Editing a minibinder against a bacterial acyltransferase

The target is an acyltransferase from Pseudomonadota.

Target sequence: MRVGAGSRILRPWCLSVGQRSQLEHNVFIKITDDKAQLAMGKYVFIGCVSEFDVASRVSIGSNVLIAPGCFITDHSHRHLAGSFIASQGCENSPVRIGDDVWLGAHSIVLTGVSIGSGAIIGANSVVTCNVMSMTIVAGSPARVVGART

Starting binder: SELEEVYEEIEETVEEVENPEALEVLEEALEIMEEVLETDPEDKARLKELHRELMERMDELKEIAERDPSMVDIMMKVMRFIMVANYDKMEGIN

Here is the predicted structure of the unmutated complex.
């Protein structure tokens, strides 16, 4: 895998990558548990300054373009009333990104989201719900704005 | 080679492009790709410049594809050319 200058990978033994996939400059792959996994297929391009925060499992298919400044996470802090957020720990839920997906610049993918193959995530979007294959979503929160044909 | 195969696929797909703004960018991208194919892998300075030029065309294609999603397929193929070329000709160019 090609890795651009300034990029960092924590726990690289938890990362699997297909052929020709590459990270541009200053990408941060933060795998926070020895049992966690980040897997990506072939021809995955991770744009500059994008960050993965992986505590459980993130899977990415093949032919995926992740534009600069994206953030993907498979966990969130618990926020139940009656206790401080920092003291409650995290909830983990796998993130899945299919094949032939374009994740637009500065987009965020939150815990538990599945993005179907062929989907397009518009720039500056926050994806909080599953995205069907071949759909175009945008906004914060992301909503369907079209389909690929 | 894989790089030549990707180039040929792009050239064929460009024949079907109807968006005139995208055609202008793609014709420039094809010229840059042809030069990448012809450039000696030892000429790292030239390959670095060609890479930068191709990334600029890629940025222009991304902007067009945001407005015209029918351009996403050809945009992704151009990105694939860039990735394969980076492995085959541009190793150590960062």
């Amino acid at each position: 895998m090609r890795v651009g200058a300034g990029s960092r990978i924590l726990r690289p033994w938890c990362l699997s990558v297909g052929q020709r996939s590459q990270l541009e400059h200053n990408v941060f792959i933060k795998i926070t548990d020895d049992k966690a996994q980040l897997a990506m297929g072939k021809y995955v391009f991770i744009g500059c300054v994008s960050e993965f925060d992986v505590a459980s499992r993130v899977s990415i298919g093949s032919n995926v373009l992740i534009a600069p400044g994206c953030f993907i996470t498979d966990h969130s802090h618990r926020h139940l009333a009656g206790s401080f957020i920092a003291s409650q720990g995290c909830e983990n839920s796998p993130v899945r990104i299919g094949d032939d997906v374009w994740l637009g610049a500065h987009s965020i993918v939150l815990t538990g989201v599945s993005i179907g193959s062929g989907a397009i995530i518009g720039a500056n979007s926050v994806v909080t719900c599953n995205v069907m294959s071949m759909t175009i979503v945008a906004g914060s929160p992301a909503r369907v704005v079209g389909a690929r044909t | 080679s894989e790089l030549e195969e990707v180039y040929e696929e792009i050239e064929e797909t460009v024949e079907e492009v109807e968006n005139p703004e995208a055609l202008e960018v793609l014709e420039e991208a094809l010229e840059i790709m042809e030069e990448v194919l012809e450039t000696d892998p030892e000429d790292k300075a030239r390959l670095k410049e060609l890479h930068r030029e191709l990334m600029e065309r890629m940025d222009e294609l991304k902007e067009i594809a945001e407005r015209d999603p029918s351009m996403v397929d050809i945009m992704m193929k151009v990105m694939r050319f860039i990735m394969v070329a980076n492995y085959d000709k541009m190793e150590g160019i960062n």

Every structure and binding effect here comes from a prediction model, so each is a plausible guess rather than a measurement.

The first candidate is M83H, in the binder's fourth helix, where the methionine rests against the target's Q22, Y43 and F45. It is predicted to bind much worse than the starting design, and the model cannot place it on the target with confidence. A flexible, greasy methionine probably fits against those two aromatic rings in a way that a rigid, polar histidine cannot.

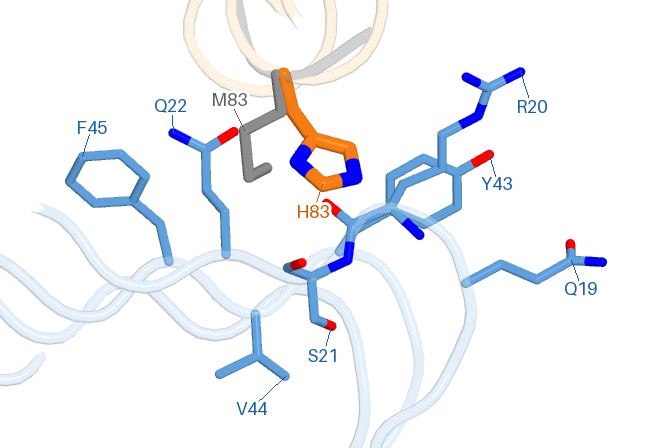
M83H laid onto the starting design's pose near target Q22, Y43 and F45, with the old side chain in gray, the new one in orange and target residues in blue. Each close-up shows one of several predicted models, with close polar atoms joined by dashes; the description keeps to bonds found in a majority of the models.

Next comes M79Y/M83Y. Binder M79 sits one turn from M83 and touches the target's F45 and L65. The pair underperforms badly in silico, again without a reliable docked position. Two bulky rings may be too much for this hydrophobic patch, though their effects cannot be separated.

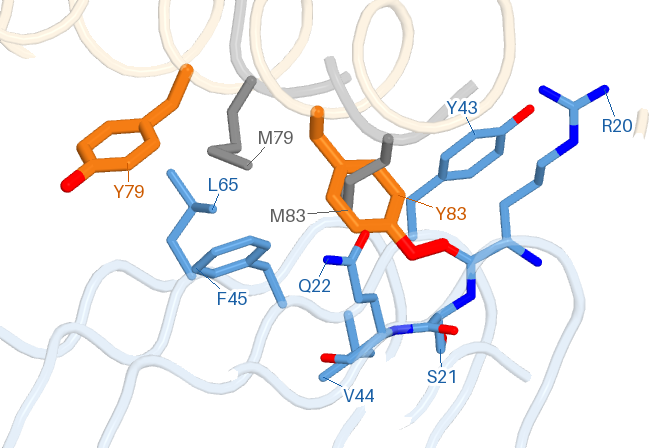
M79Y/M83Y beside target Q22, Y43, F45 and L65.

Y87H edits the far end of the same helix, where the tyrosine lies against target R2 and R20 and hydrogen bonds to the backbone of R2 and S21. Predicted binding is stronger, and this becomes the current lead. The histidine keeps only the contact with R20, but the backbones of M90 and I93, in the binder's tail, now hydrogen bond to R2. The smaller side chain may leave room for the tail to settle around that arginine.

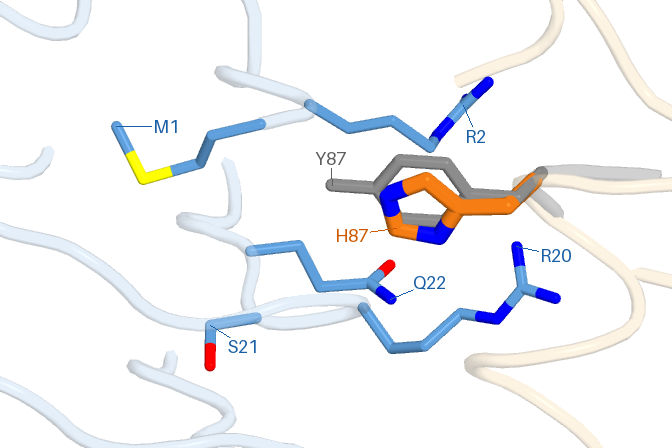
Y87H near target R2, R20, S21 and Q22.

N86F replaces a binder asparagine that hydrogen bonds to target Q22, leans on R2 and also bonds to R2 through its backbone. The edit is predicted to diminish binding and is dropped. The phenylalanine finds no lasting contact, and although binder V84 picks up R20, the M90 bond to R2 disappears. This polar spot seems to suit a small hydrogen-bonding side chain better than an oily ring.

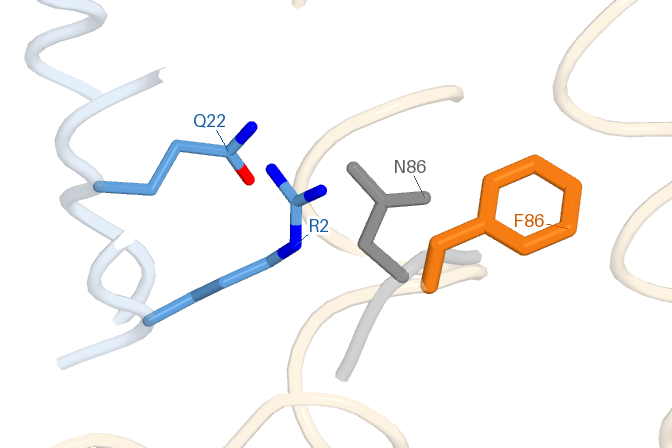
N86F with target R2 and Q22.

M83F/N94D combines an edit at the methionine facing target Q22, Y43 and F45 with one at the binder's last residue, which hydrogen bonds to R2. Predicted binding is far weaker than for the current lead, and no dependable arrangement of the complex emerges. N94D may contribute, but histidine, tyrosine and phenylalanine at 83 have all accompanied the same result. That suggests ring shape is a problem there, whatever the polarity.

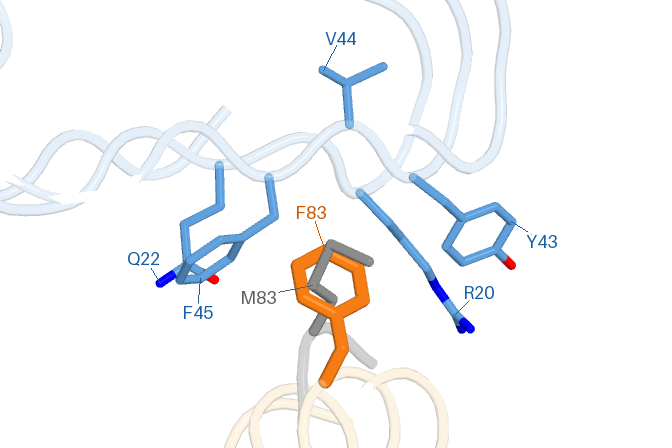
M83F beside target Q22, Y43 and F45.

K62Q/E66M moves to the binder's third helix, where both charged residues lie against target W102. This candidate outperforms the current lead in silico, and both edits are carried forward. Q62 stays against the tryptophan and adds a hydrogen bond to it, while M66 touches both W102 and G122. Uncharged side chains plausibly make a better cover for the large indole ring, though neither edit can be credited alone.

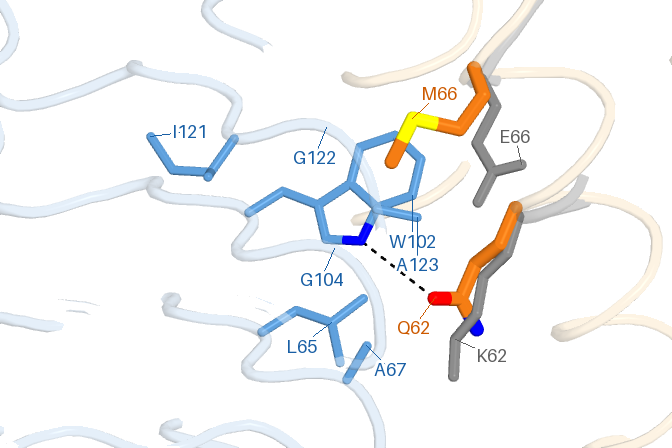
K62Q/E66M around target W102 and G122.

L37I/D59R changes residues in the binder's second and third helices, neither of which has a persistent contact with the target. The pair is predicted to boost binding and joins the current lead. The new side chains make no regular contact either, so the interface does not explain the gain. An effect on the binder's own packing or charge balance is possible.

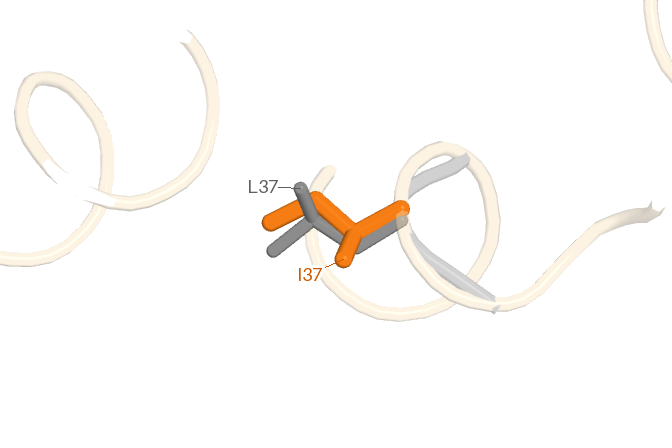
L37I in the binder, with no target residue near enough to draw.

E2L sits at the start of the binder's first helix, where the glutamate forms a salt bridge with target R20 and a hydrogen bond with Y43. It is predicted to bind worse, so the glutamate stays. Leucine only grazes those two residues. Nearby, binder R80 gains a hydrogen bond to N63 and V84 meets Y43, while M83 loses touch with Q22. The new contacts apparently do not make up for losing a charge partner for R20.

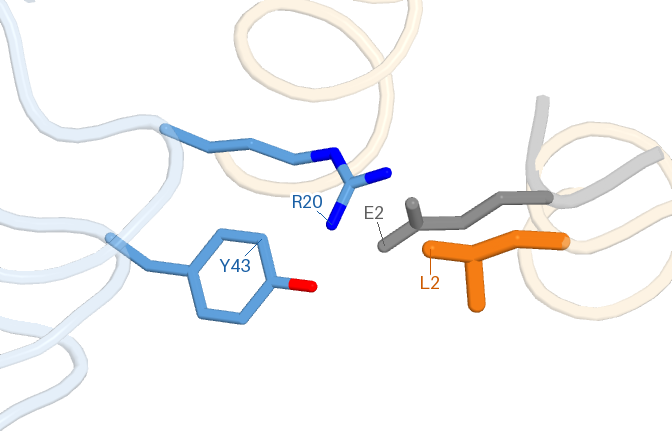
E2L near target R20 and Y43.

M76S/I93T edits a fourth-helix methionine that nestles against target V64 and L65, along with the tail isoleucine whose backbone bonds to R2. The candidate underperforms by a wide margin in silico. S76 has no stable contact, and T93 hardly reaches R2. The wider interface shifts too: binder H51 and M55 pick up contacts, M66 trades W102 for I136, and the binder's E2 loses its bond to Y43. A short, polar serine probably leaves the hydrophobic surface uncovered, though this pair alone cannot assign the blame.

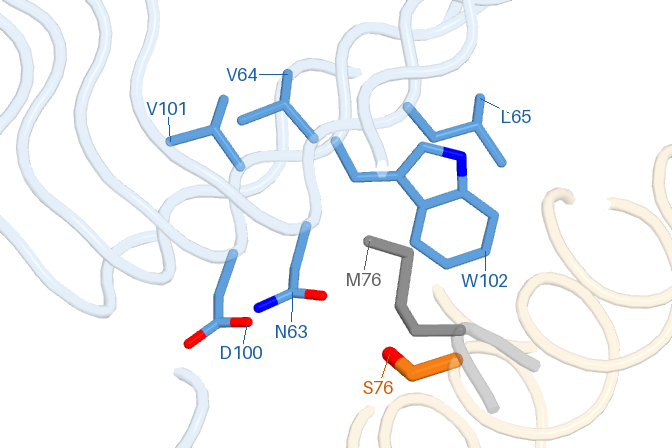
M76S beside target V64 and L65.

Q62E puts a negative charge on the binder glutamine that rests against target W102. Predicted binding is about the same, and the current lead keeps its glutamine. The glutamate lies against the ring as well, suggesting that this contact tolerates either an amide or an acid of that size.

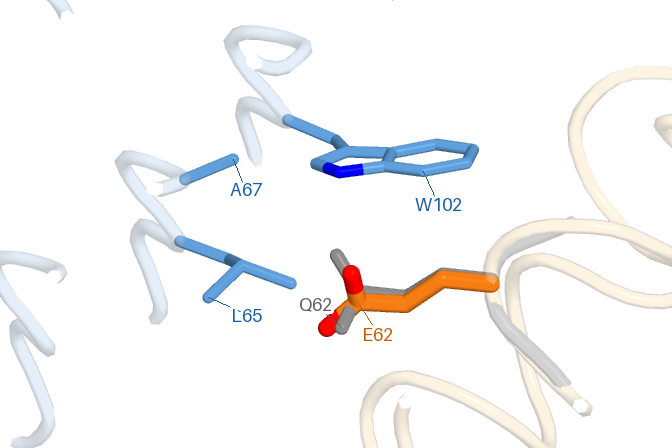
Q62E next to target W102, L65 and A67.

R80W swaps out a fourth-helix arginine that lies along target Y43. It is predicted to diminish binding sharply. The tryptophan still touches Y43, so the contacts offer no clear explanation. Its broad, rigid ring may be harder to accommodate than a slender, flexible chain.

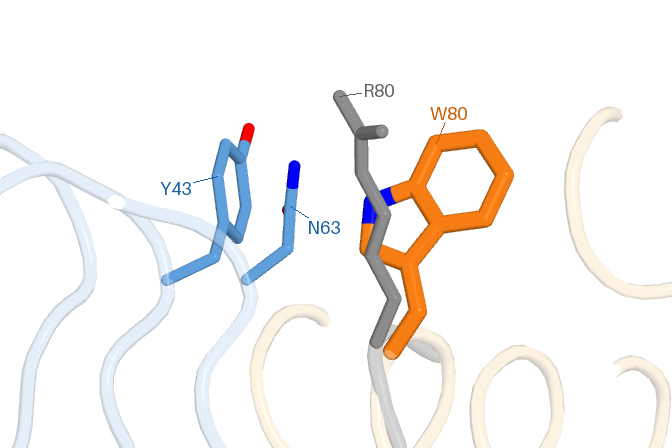
R80W with target Y43 and N63.

H87E returns to the end of the fourth helix, where the histidine now both touches and hydrogen bonds to target R20. This one is predicted to bind better and becomes the current lead. The glutamate stays against R20 and forms a salt bridge with it. With binder E2 and D88 also pairing with that arginine, the likely benefit is a better charge match.

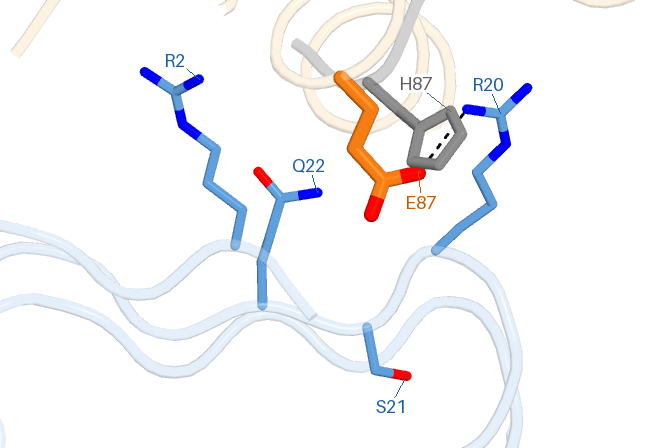
H87E among target R2, R20, S21 and Q22.

R80M/E87R changes the binder arginine on target Y43 and reverses the charge of the glutamate just paired with R20. Predicted binding is much weaker, and the model is unsure where the binder sits. Repulsion between the new arginine and the target's R20 and R2 is a natural suspect, but R80M could contribute too.

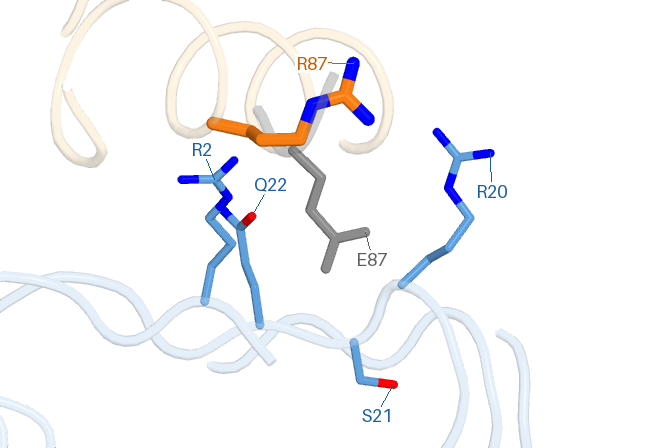
E87R near target R2 and R20.

R80Q tries glutamine in place of the same binder arginine alongside Y43. It performs about level with the current lead in silico and is not adopted. The glutamine only brushes Y43, so neither a close contact nor a positive charge seems essential here. That fits the idea that tryptophan's trouble was bulk, and it points further toward E87R in the previous candidate, although R80M is never tested alone.

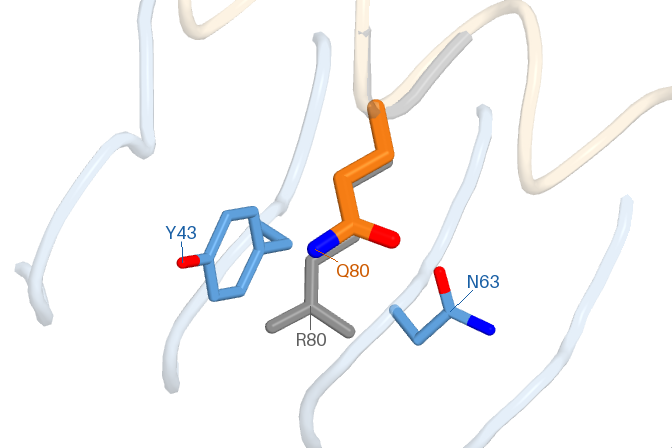
R80Q with target Y43 and N63.

I93T now appears by itself, at the tail residue whose backbone bonds to target R2. It is predicted to leave binding essentially unchanged, and the isoleucine stays. The threonine has no consistent target contact, so that bond looks dispensable. This makes M76S the likelier cause of the large drop with M76S/I93T, though the lead has changed at position 87 since then.

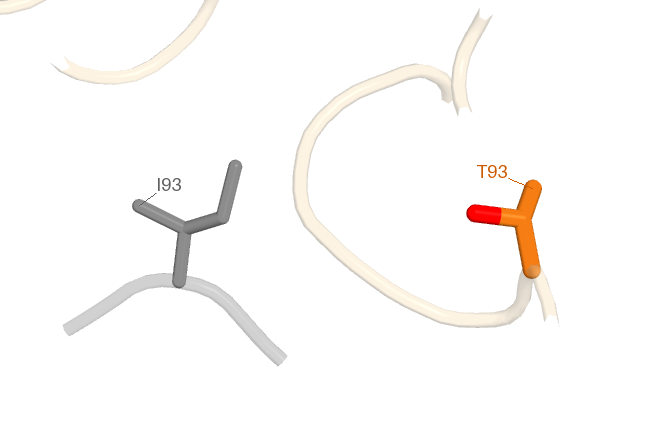
I93T with the previous binder laid onto the new pose and no target residue near enough to draw.

The best design is the lead that came from H87E. It carries L37I/D59R/K62Q/E66M/Y87E relative to the start, is predicted to bind far better, and has a confidently modelled interface.

Final binder: SELEEVYEEIEETVEEVENPEALEVLEEALEIMEEVIETDPEDKARLKELHRELMERMRELQEIAMRDPSMVDIMMKVMRFIMVANEDKMEGIN

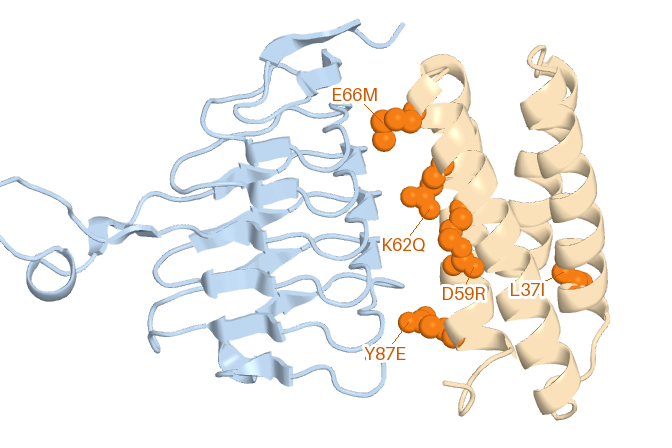
The final complex, with the target in pale blue, the binder in pale orange and the side chains that differ from the start as orange spheres.

The predictions favor a binder that lays flexible hydrophobic side chains across the target's Y43, F45, V64 and L65, as the methionines at 76, 79 and 83 do. Rings at 83 fare poorly, as do the candidates with tyrosine at 79 or serine at 76. Around target W102, they favor glutamine or glutamate at binder position 62 with methionine at 66, alongside the untested contacts from A65, V72 and M75. Binder D73 pairs with target R148 at that end and is also untested.

At the other end, the predictions favor acids facing target R20, especially at binder positions 2 and 87, and a small polar asparagine at 86 for Q22 and R2. Position 80 accepts arginine or glutamine, and 93 accepts isoleucine or threonine. The choices to avoid are leucine at 2, bulky aromatics at 80, 83 and 86, and probably a positive charge at 87.